Target, a DUF779 domain-containing protein from Brochothrix: MKVTDEAQAFLAPILAAYEALDTICVFDSSCDCGSEHGDATHHHLSLSLEAPLPDDIVMPINGHLNVAWNKELNEKVANIIIDYNDAGLFVRQ

Starting design, a 93-residue minibinder: GLFSLIIKFSKYGSVKRQIKRIEFAEEEAKKEDEELAKLFKKLKEILEKDAYSEAYYKLLESILRDYAKKVKSKELKELMKALGKRISFPSFN

The two are predicted to dock like this:
Amino acid sequence: MKVTDEAQAFLAPILAAYEALDTICVFDSSCDCGSEHGDATHHHLSLSLEAPLPDDIVMPINGHLNVAWNKELNEKVANIIIDYNDAGLFVRQ
Amino acid sequence: GLFSLIIKFSKYGSVKRQIKRIEFAEEEAKKEDEELAKLFKKLKEILEKDAYSEAYYKLLESILRDYAKKVKSKELKELMKALGKRISFPSFN
Repeated sequence: MKVTDEAQAFLAPILAAYEALDTICVFDSSCDCGSEHGDATHHHLSLSLEAPLPDDIVMPINGHLNVAWNKELNEKVANIIIDYNDAGLFVRQ
Repeated sequence: GLFSLIIKFSKYGSVKRQIKRIEFAEEEAKKEDEELAKLFKKLKEILEKDAYSEAYYKLLESILRDYAKKVKSKELKELMKALGKRISFPSFN
């Protein structure tokens, strides 16, 4: 997992404005409506600035930013890149 | 402003993560204030039924307003702060 310089630069002023926020959380946003078929083939990881949950995995990126995720996502997040462009903050492979 | 737009995106974040945070808060509240624990249980029920509804935010605001100075547990204080401070980013792709 990596966080690009562009993403870090975008986040820095937000983190400075909200002293309690130092973590970007990665979560699965592909299916919110239920699991009637148990279909696990989804491709949408989303991001939020929030405190990690007590049972999240937390990885420091630098002295001011952490990334956190639920251990169920360990395989999905291993090689992602958190990036920033004109469309905003996003996850790519 | 820009931060207002970012904060509004937080209501599109993971409902599942917020439910888990409320469950942790309920368990911590049971240790010191049973009425607060009942309010967190109600908050969770509203979130499970109607997601980020007007009723959800009104109850959350009243809990934070009425109990922020009363709560003694450091863990519960941190969980309550986290319930009110989330910035979610739309997924692109």

Every structure and outcome here is computed rather than measured.

## Candidate 1: A82W and F92W

The binder's Ala82, in helix 5, grazes target Ala51, and its loop residue Phe92 grazes target Ala87. After A82W and F92W, predicted affinity is far lower than for the starting design, which remains the incumbent. No reliable bound pose emerges. One or both tryptophans may be too bulky for these peripheral sites.

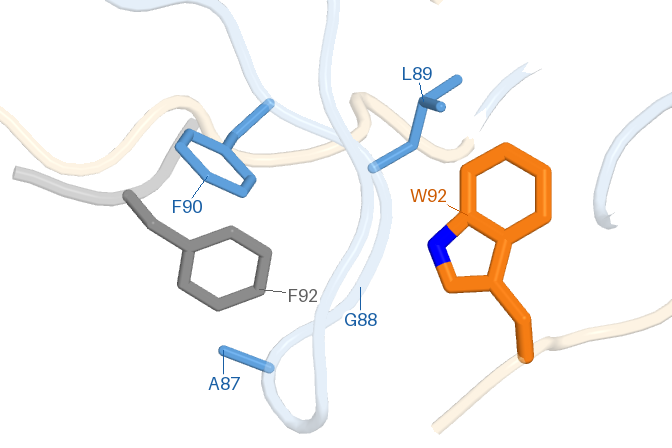
F92W laid onto the earlier pose near target Ala87, Gly88, Leu89 and Phe90, with the old side chain gray, the new one orange and target residues blue. These views use one predicted model apiece and draw its polar contacts as dashes; the text counts only contacts that most of the models share.

## Candidate 2: R86A and F89Y

In the binder's C-terminal loop, Arg86 forms a salt bridge with target Glu50. Binder Phe89 sits among target Phe10, Ile24, Leu47, Leu49 and Leu89, sharing a backbone hydrogen bond with Leu47. R86A with F89Y is flagged as probably indistinguishable from the incumbent in predicted binding, and is not kept.

The pose shifts: Ala86 has no lasting contact, Tyr89 rests on target Leu21, and binder Ile87 lets go of target Tyr18 and Leu49. The contacts do not explain why these losses cost so little.

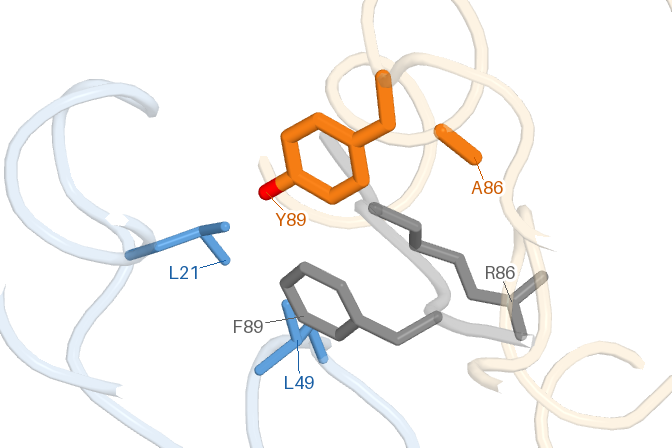
F89Y and R86A near target Leu21 and Leu49, with the old binder laid onto the new pose.

## Candidate 3: R17H and N93D

Binder Arg17, in helix 2, lies against target Cys25, Phe27 and Leu53 and forms salt bridges with Glu50 and Asp56. The binder's terminal Asn93 has no regular partner. In the R17H, N93D mutant, predicted binding is greatly diminished. The pose is uncertain. Losing arginine's salt bridges is a plausible cause, though this pair cannot separate the two changes.

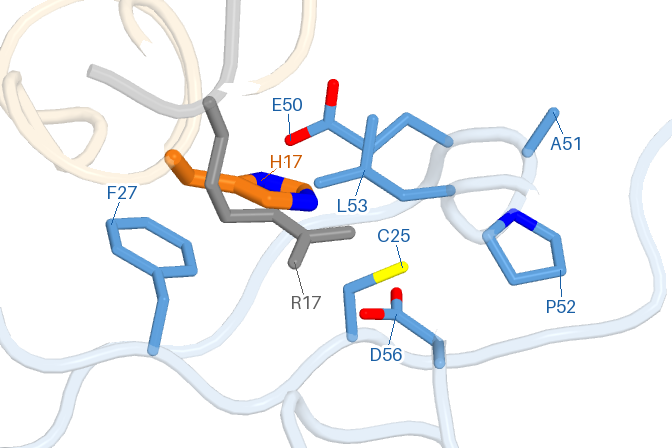
R17H with target Cys25, Phe27, Glu50, Leu53 and Asp56.

## Candidate 4: K20W

Binder Lys20, also in helix 2, leans on target Leu53 and pairs with Asp55. Introducing K20W is predicted to lower binding sharply. The binder has no dependable placement, perhaps because a bulky, neutral ring cannot replace a positive charge beside the aspartate.

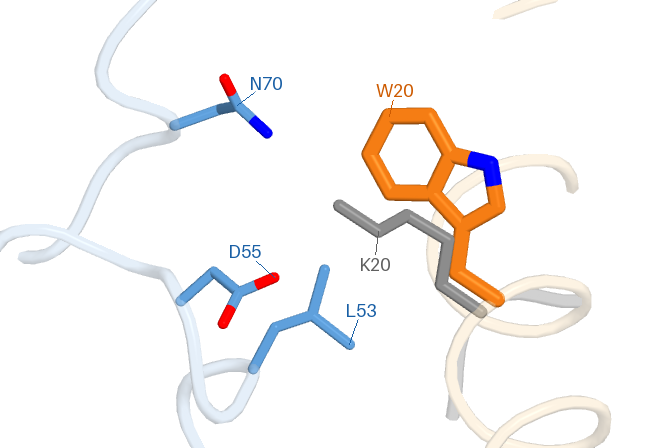
K20W with target Leu53, Asp55 and Asn70.

## Candidate 5: F3Y and F24H

Binder Phe3, in helix 1, brushes target Tyr18, while Phe24 in binder helix 2 rests on target Pro54. The binder bearing F3Y and F24H is expected to stick far worse than the incumbent. No clear pose results. Both rings become more polar, which could weaken the proline contact or the binder's own packing.

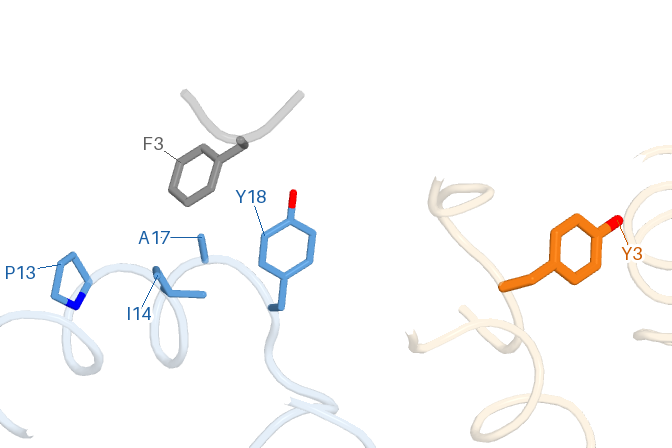
F3Y laid onto the earlier pose near target Pro13, Ile14, Ala17 and Tyr18.

## Candidate 6: R17H

R17H alone replaces the binder arginine that bridges target Glu50 and Asp56. Its predicted effect on affinity is strongly detrimental. The pose is again unresolved, so this change does harm without N93D. Histidine is shorter and mostly neutral, and probably cannot engage both acids.

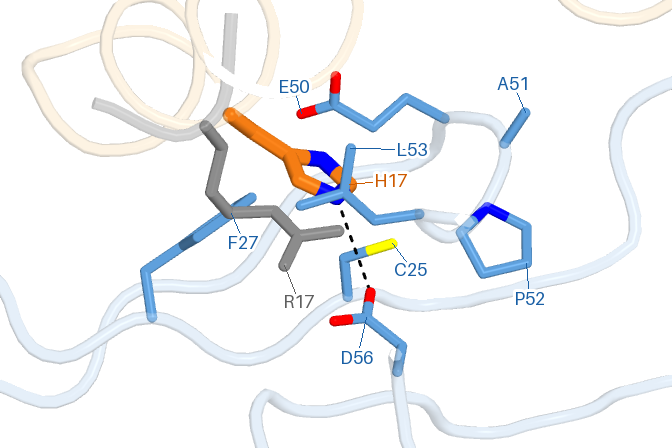
R17H beside target Glu50 and Asp56, with Cys25, Phe27 and Leu53.

## Candidate 7: R21K and F92Y

Arg21 in binder helix 2 pairs with target Glu50, hydrogen-bonds to the Ala51 backbone and touches Leu53. Binder Phe92 skims target Ala87. After R21K and F92Y, predicted affinity is lower. There is no trustworthy pose. Lysine keeps the charge but may miss arginine's multiple hydrogen bonds, although its effect is not isolated.

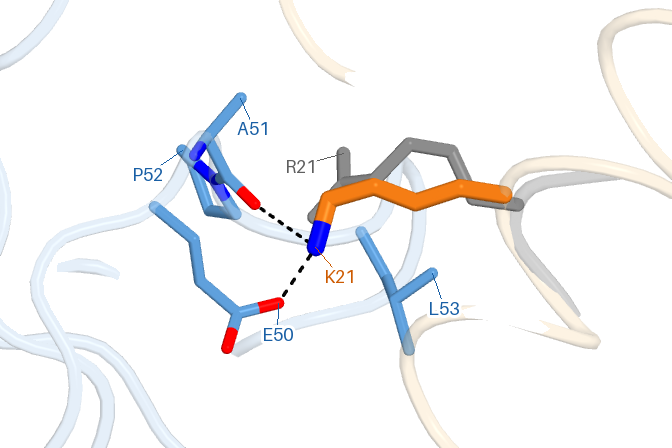
R21K with target Glu50, Ala51, Pro52 and Leu53.

## Candidate 8: K20L

This change puts leucine in place of binder Lys20, the partner of target Leu53 and Asp55. The prediction flags K20L as probably much looser than the incumbent. No settled pose is found. With tryptophan faring similarly, hydrophobic packing seems a poor substitute for the salt bridge.

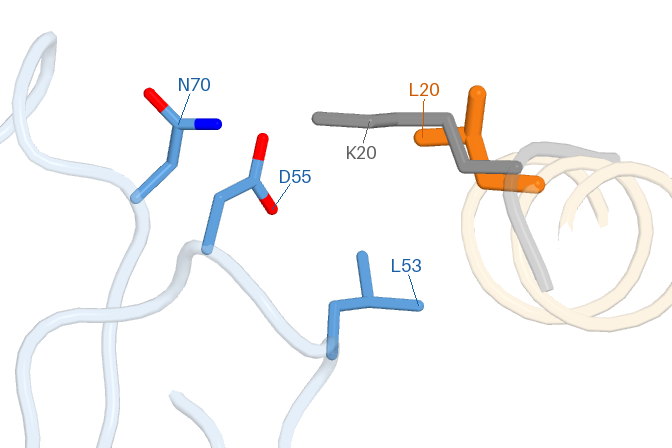
K20L with target Leu53, Asp55 and Asn70.

## Candidate 9: F92I

Binder Phe92 makes only glancing contact with target Ala87. In the F92I mutant, predicted binding is preserved, and the incumbent stays. Ile92 sits more closely against Ala87 to no evident benefit, suggesting that this position does not need an aromatic ring.

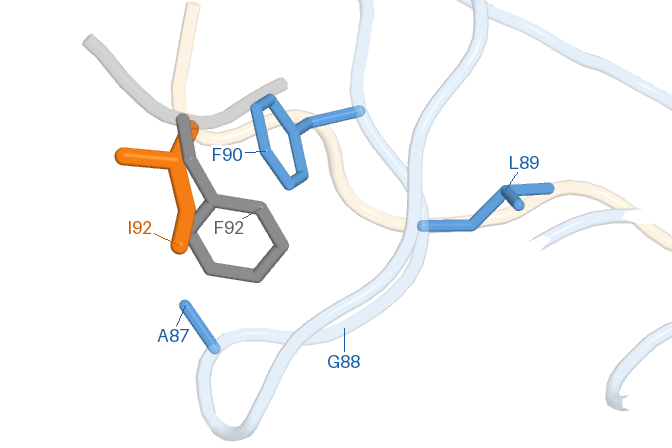
F92I with target Ala87, Gly88, Leu89 and Phe90.

## Candidate 10: S14G

Ser14 in binder helix 2 lies against target Phe27. Introducing S14G is predicted to raise binding, and this becomes the incumbent. Gly14 hardly reaches Phe27, but binder Ile7 now meets target Tyr18. Removing a polar side chain beside the ring may let the binder settle more comfortably.

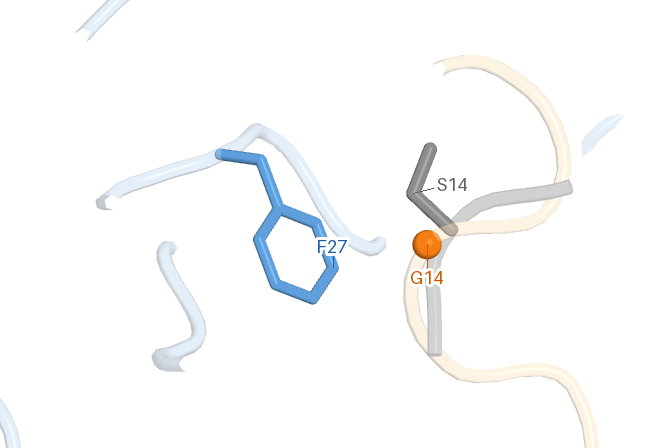
S14G with target Phe27.

## Candidate 11: K85M and F92Y

In the binder's C-terminal loop, Lys85 grazes target Ala20, Leu21, Leu49 and Glu50, while binder Phe92 brushes target Ala87 and Phe90. The binder bearing K85M and F92Y is expected to stick better than the incumbent, and both changes carry forward.

Met85 nestles against target Ala20 and Leu21, and Tyr92 against target Ala87. Binder Phe89 gains target Ile14, while binder Ile7 leaves target Tyr18. Methionine plausibly suits its nonpolar neighbours better than lysine, but either change could supply the gain.

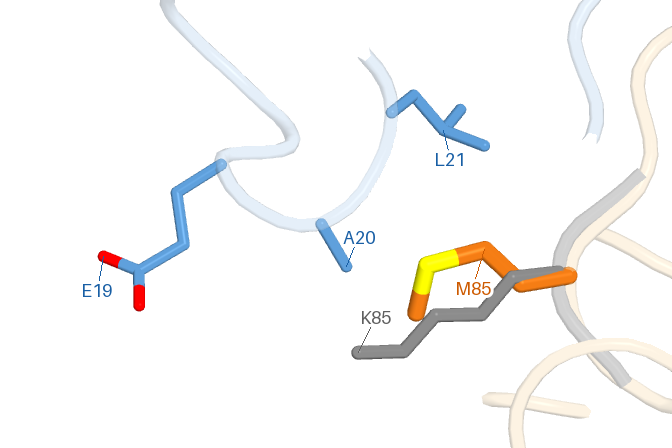
K85M with target Glu19, Ala20 and Leu21.

## Candidate 12: G13W and N93I

Gly13 in binder helix 2 just reaches target Phe27, and binder Asn93 lightly touches target His44 and Val91. The computed effect of G13W with N93I on affinity is detrimental. Trp13 presses on target Phe27 and Ser46, while Ile93 finds no stable partner. Crowding near Phe27 or an exposed hydrophobic terminus could outweigh the added packing.

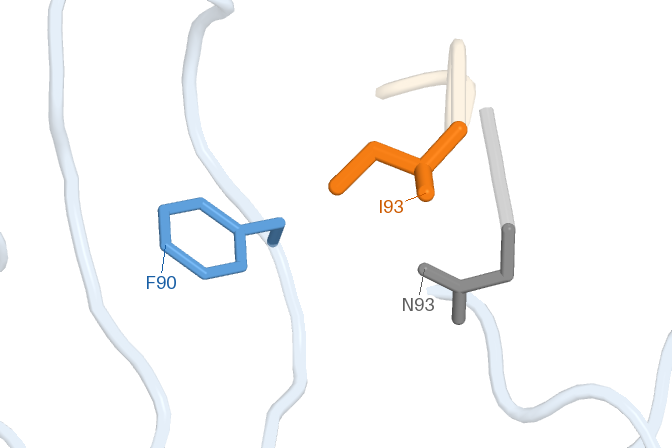
N93I near target Phe90, with the old binder laid onto the new pose.

## Candidate 13: K20T and F24E

Binder Lys20 contacts target Leu53 and Asp55, and binder Phe24 covers target Leu53 and Pro54. After K20T and F24E, modelled affinity is lower. Thr20 keeps Leu53 but lacks the salt bridge, and Glu24 only skims Pro54. Binder Arg21 and Ile87 also lose target Leu53 and Tyr18, respectively. A more negative helix probably suits this acidic target loop poorly.

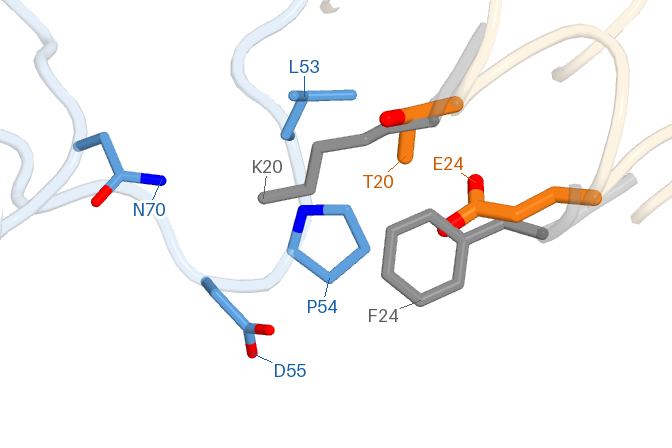
K20T and F24E with target Leu53, Pro54, Asp55 and Asn70.

## Candidate 14: K20R

Here arginine replaces the binder lysine that touches target Leu53 and pairs with Asp55. The prediction flags K20R as probably tighter than the incumbent, and it is kept. Arg20 has the same partners, so the contacts alone do not explain the gain. Its longer reach and broader charged group may improve the salt bridge's geometry.

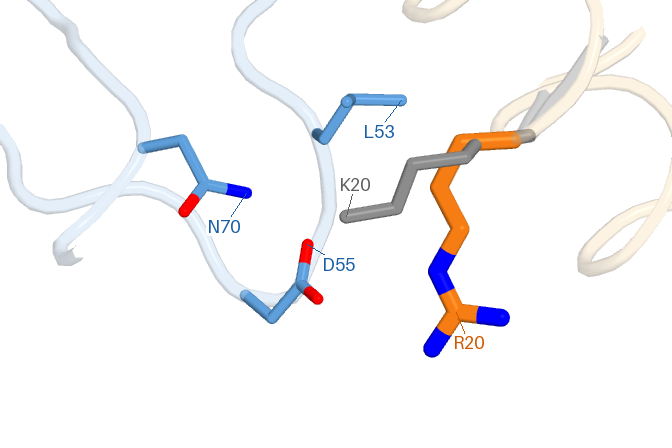
K20R with target Leu53, Asp55 and Asn70.

## Candidate 15: F24S and R86Y

Binder Phe24 now rests on target Pro54 and Asp55, and binder Arg86 pairs with target Glu50. In the F24S, R86Y mutant, predicted binding is severely diminished. The binder cannot be placed reliably. Candidate 2 tolerates losing Arg86, albeit in a shifted pose, so the missing Phe24 ring or the added tyrosine may matter more than the lost charge.

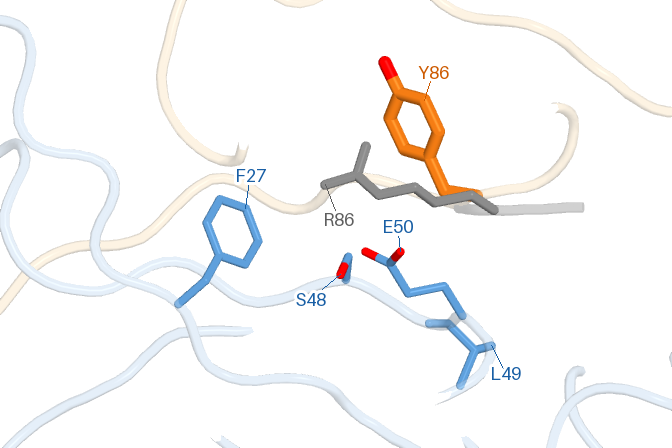
R86Y with target Phe27, Ser48, Leu49 and Glu50.

## Candidate 16: Y12K and S88E

Tyr12 in binder helix 2 brushes target Phe27, and the binder's loop residue Ser88 grazes target Leu47 and Ser48. Introducing Y12K and S88E is predicted to leave binding intact, and the incumbent stands. Glu88 lies against Phe27, Lys12 just reaches target Cys31, and binder Phe89 loses target Ile24. Gains and losses may cancel.

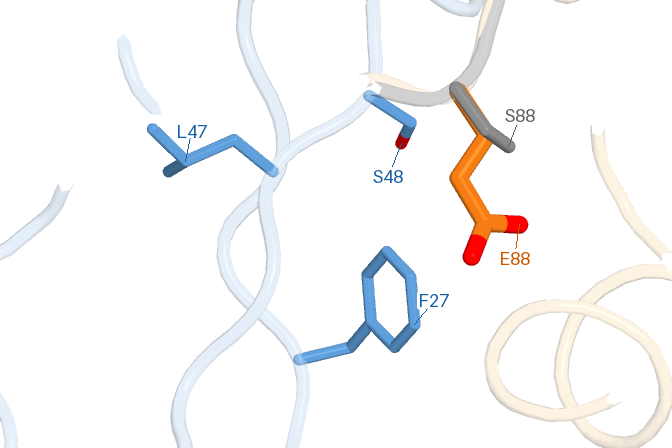
S88E with target Phe27, Leu47 and Ser48.

## Candidate 17: K11S and S88E

Lys11, in a binder loop, has no persistent target contact, while binder Ser88 skims target Leu47 and Ser48. The binder bearing K11S and S88E is expected to stick better than the incumbent, and replaces it. Glu88 again meets target Phe27, and Ser11 lightly touches target Phe27 and Ser29. Either K11S helps, or S88E brings a benefit that Y12K masks in candidate 16; these pairings cannot say which.

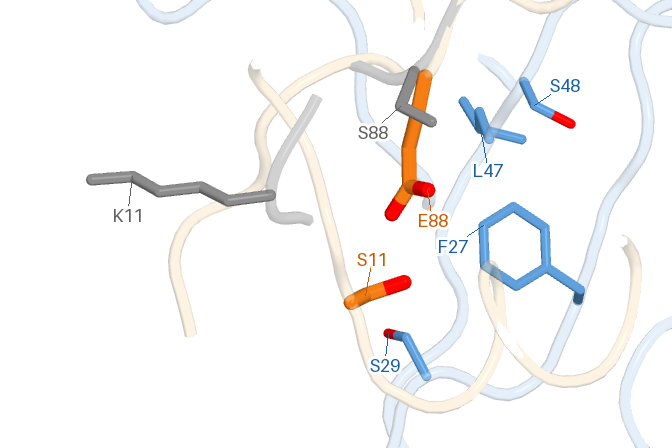
S88E and K11S with target Phe27, Ser29, Leu47 and Ser48.

## Candidate 18: E88R

Binder Glu88 rests against target Phe27. The predicted effect of E88R on affinity is strongly detrimental. Arg88 only grazes target Leu47 and Ser48, and binder Asn93 loses a hydrogen bond to target His44. Serine makes similarly light contacts here, so arginine's bulk or charge may be the trouble, perhaps through repulsion from the binder's other interface arginines.

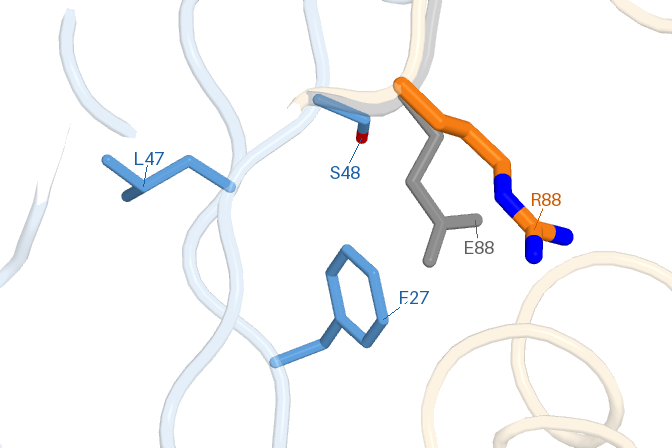
E88R with target Phe27, Leu47 and Ser48.

## The resulting design

Candidate 17 is the best overall, with far better predicted binding than the start. It carries K11S, S14G, K20R, K85M, S88E and F92Y.

Its sequence: GLFSLIIKFSSYGGVKRQIRRIEFAEEEAKKEDEELAKLFKKLKEILEKDAYSEAYYKLLESILRDYAKKVKSKELKELMKALGMRIEFPSYN

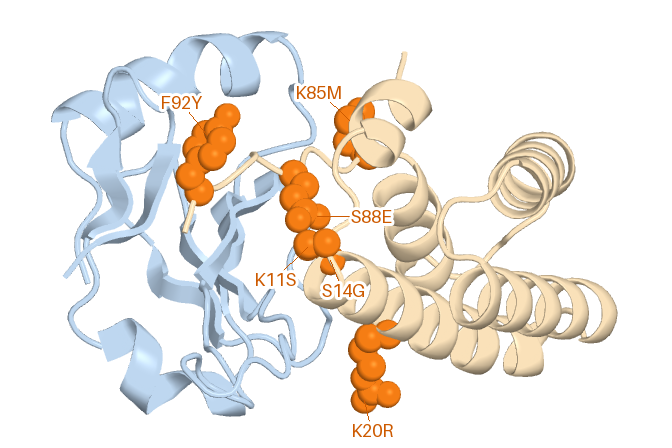
The whole final complex, with the target pale blue, the binder pale orange and side chains that differ from the start as orange spheres.

## What this target wants

The predictions favor arginines at binder positions 17, 20 and 21, pairing with target Glu50, Asp55 and Asp56 around Leu53, with a phenylalanine at binder position 24 over target Pro54. Single changes support Arg17, Arg20 and a small residue, glycine, at 14. The evidence for Arg21 and Phe24 comes from paired changes.

The binder's C-terminal loop carries most of the remaining modelled interface. Its hydrophobic Met85 and Ile87 cover target Tyr18 and Leu21, its Phe89 fills a nonpolar pocket, and its backbone hydrogen-bonds to target Leu47 and Leu49. Binder Arg86 pairs with target Glu50, although it and Phe89 can be replaced together in a shifted pose. Binder Glu88 meets target Phe27, and the binder's polar Ser91 and Asn93 hydrogen-bond to target His44.

The predictions disfavor histidine at binder position 17, hydrophobic residues at 20 and arginine at 88. Less certainly, they also weigh against polar replacements at 24 and tryptophans at the edge of the interface.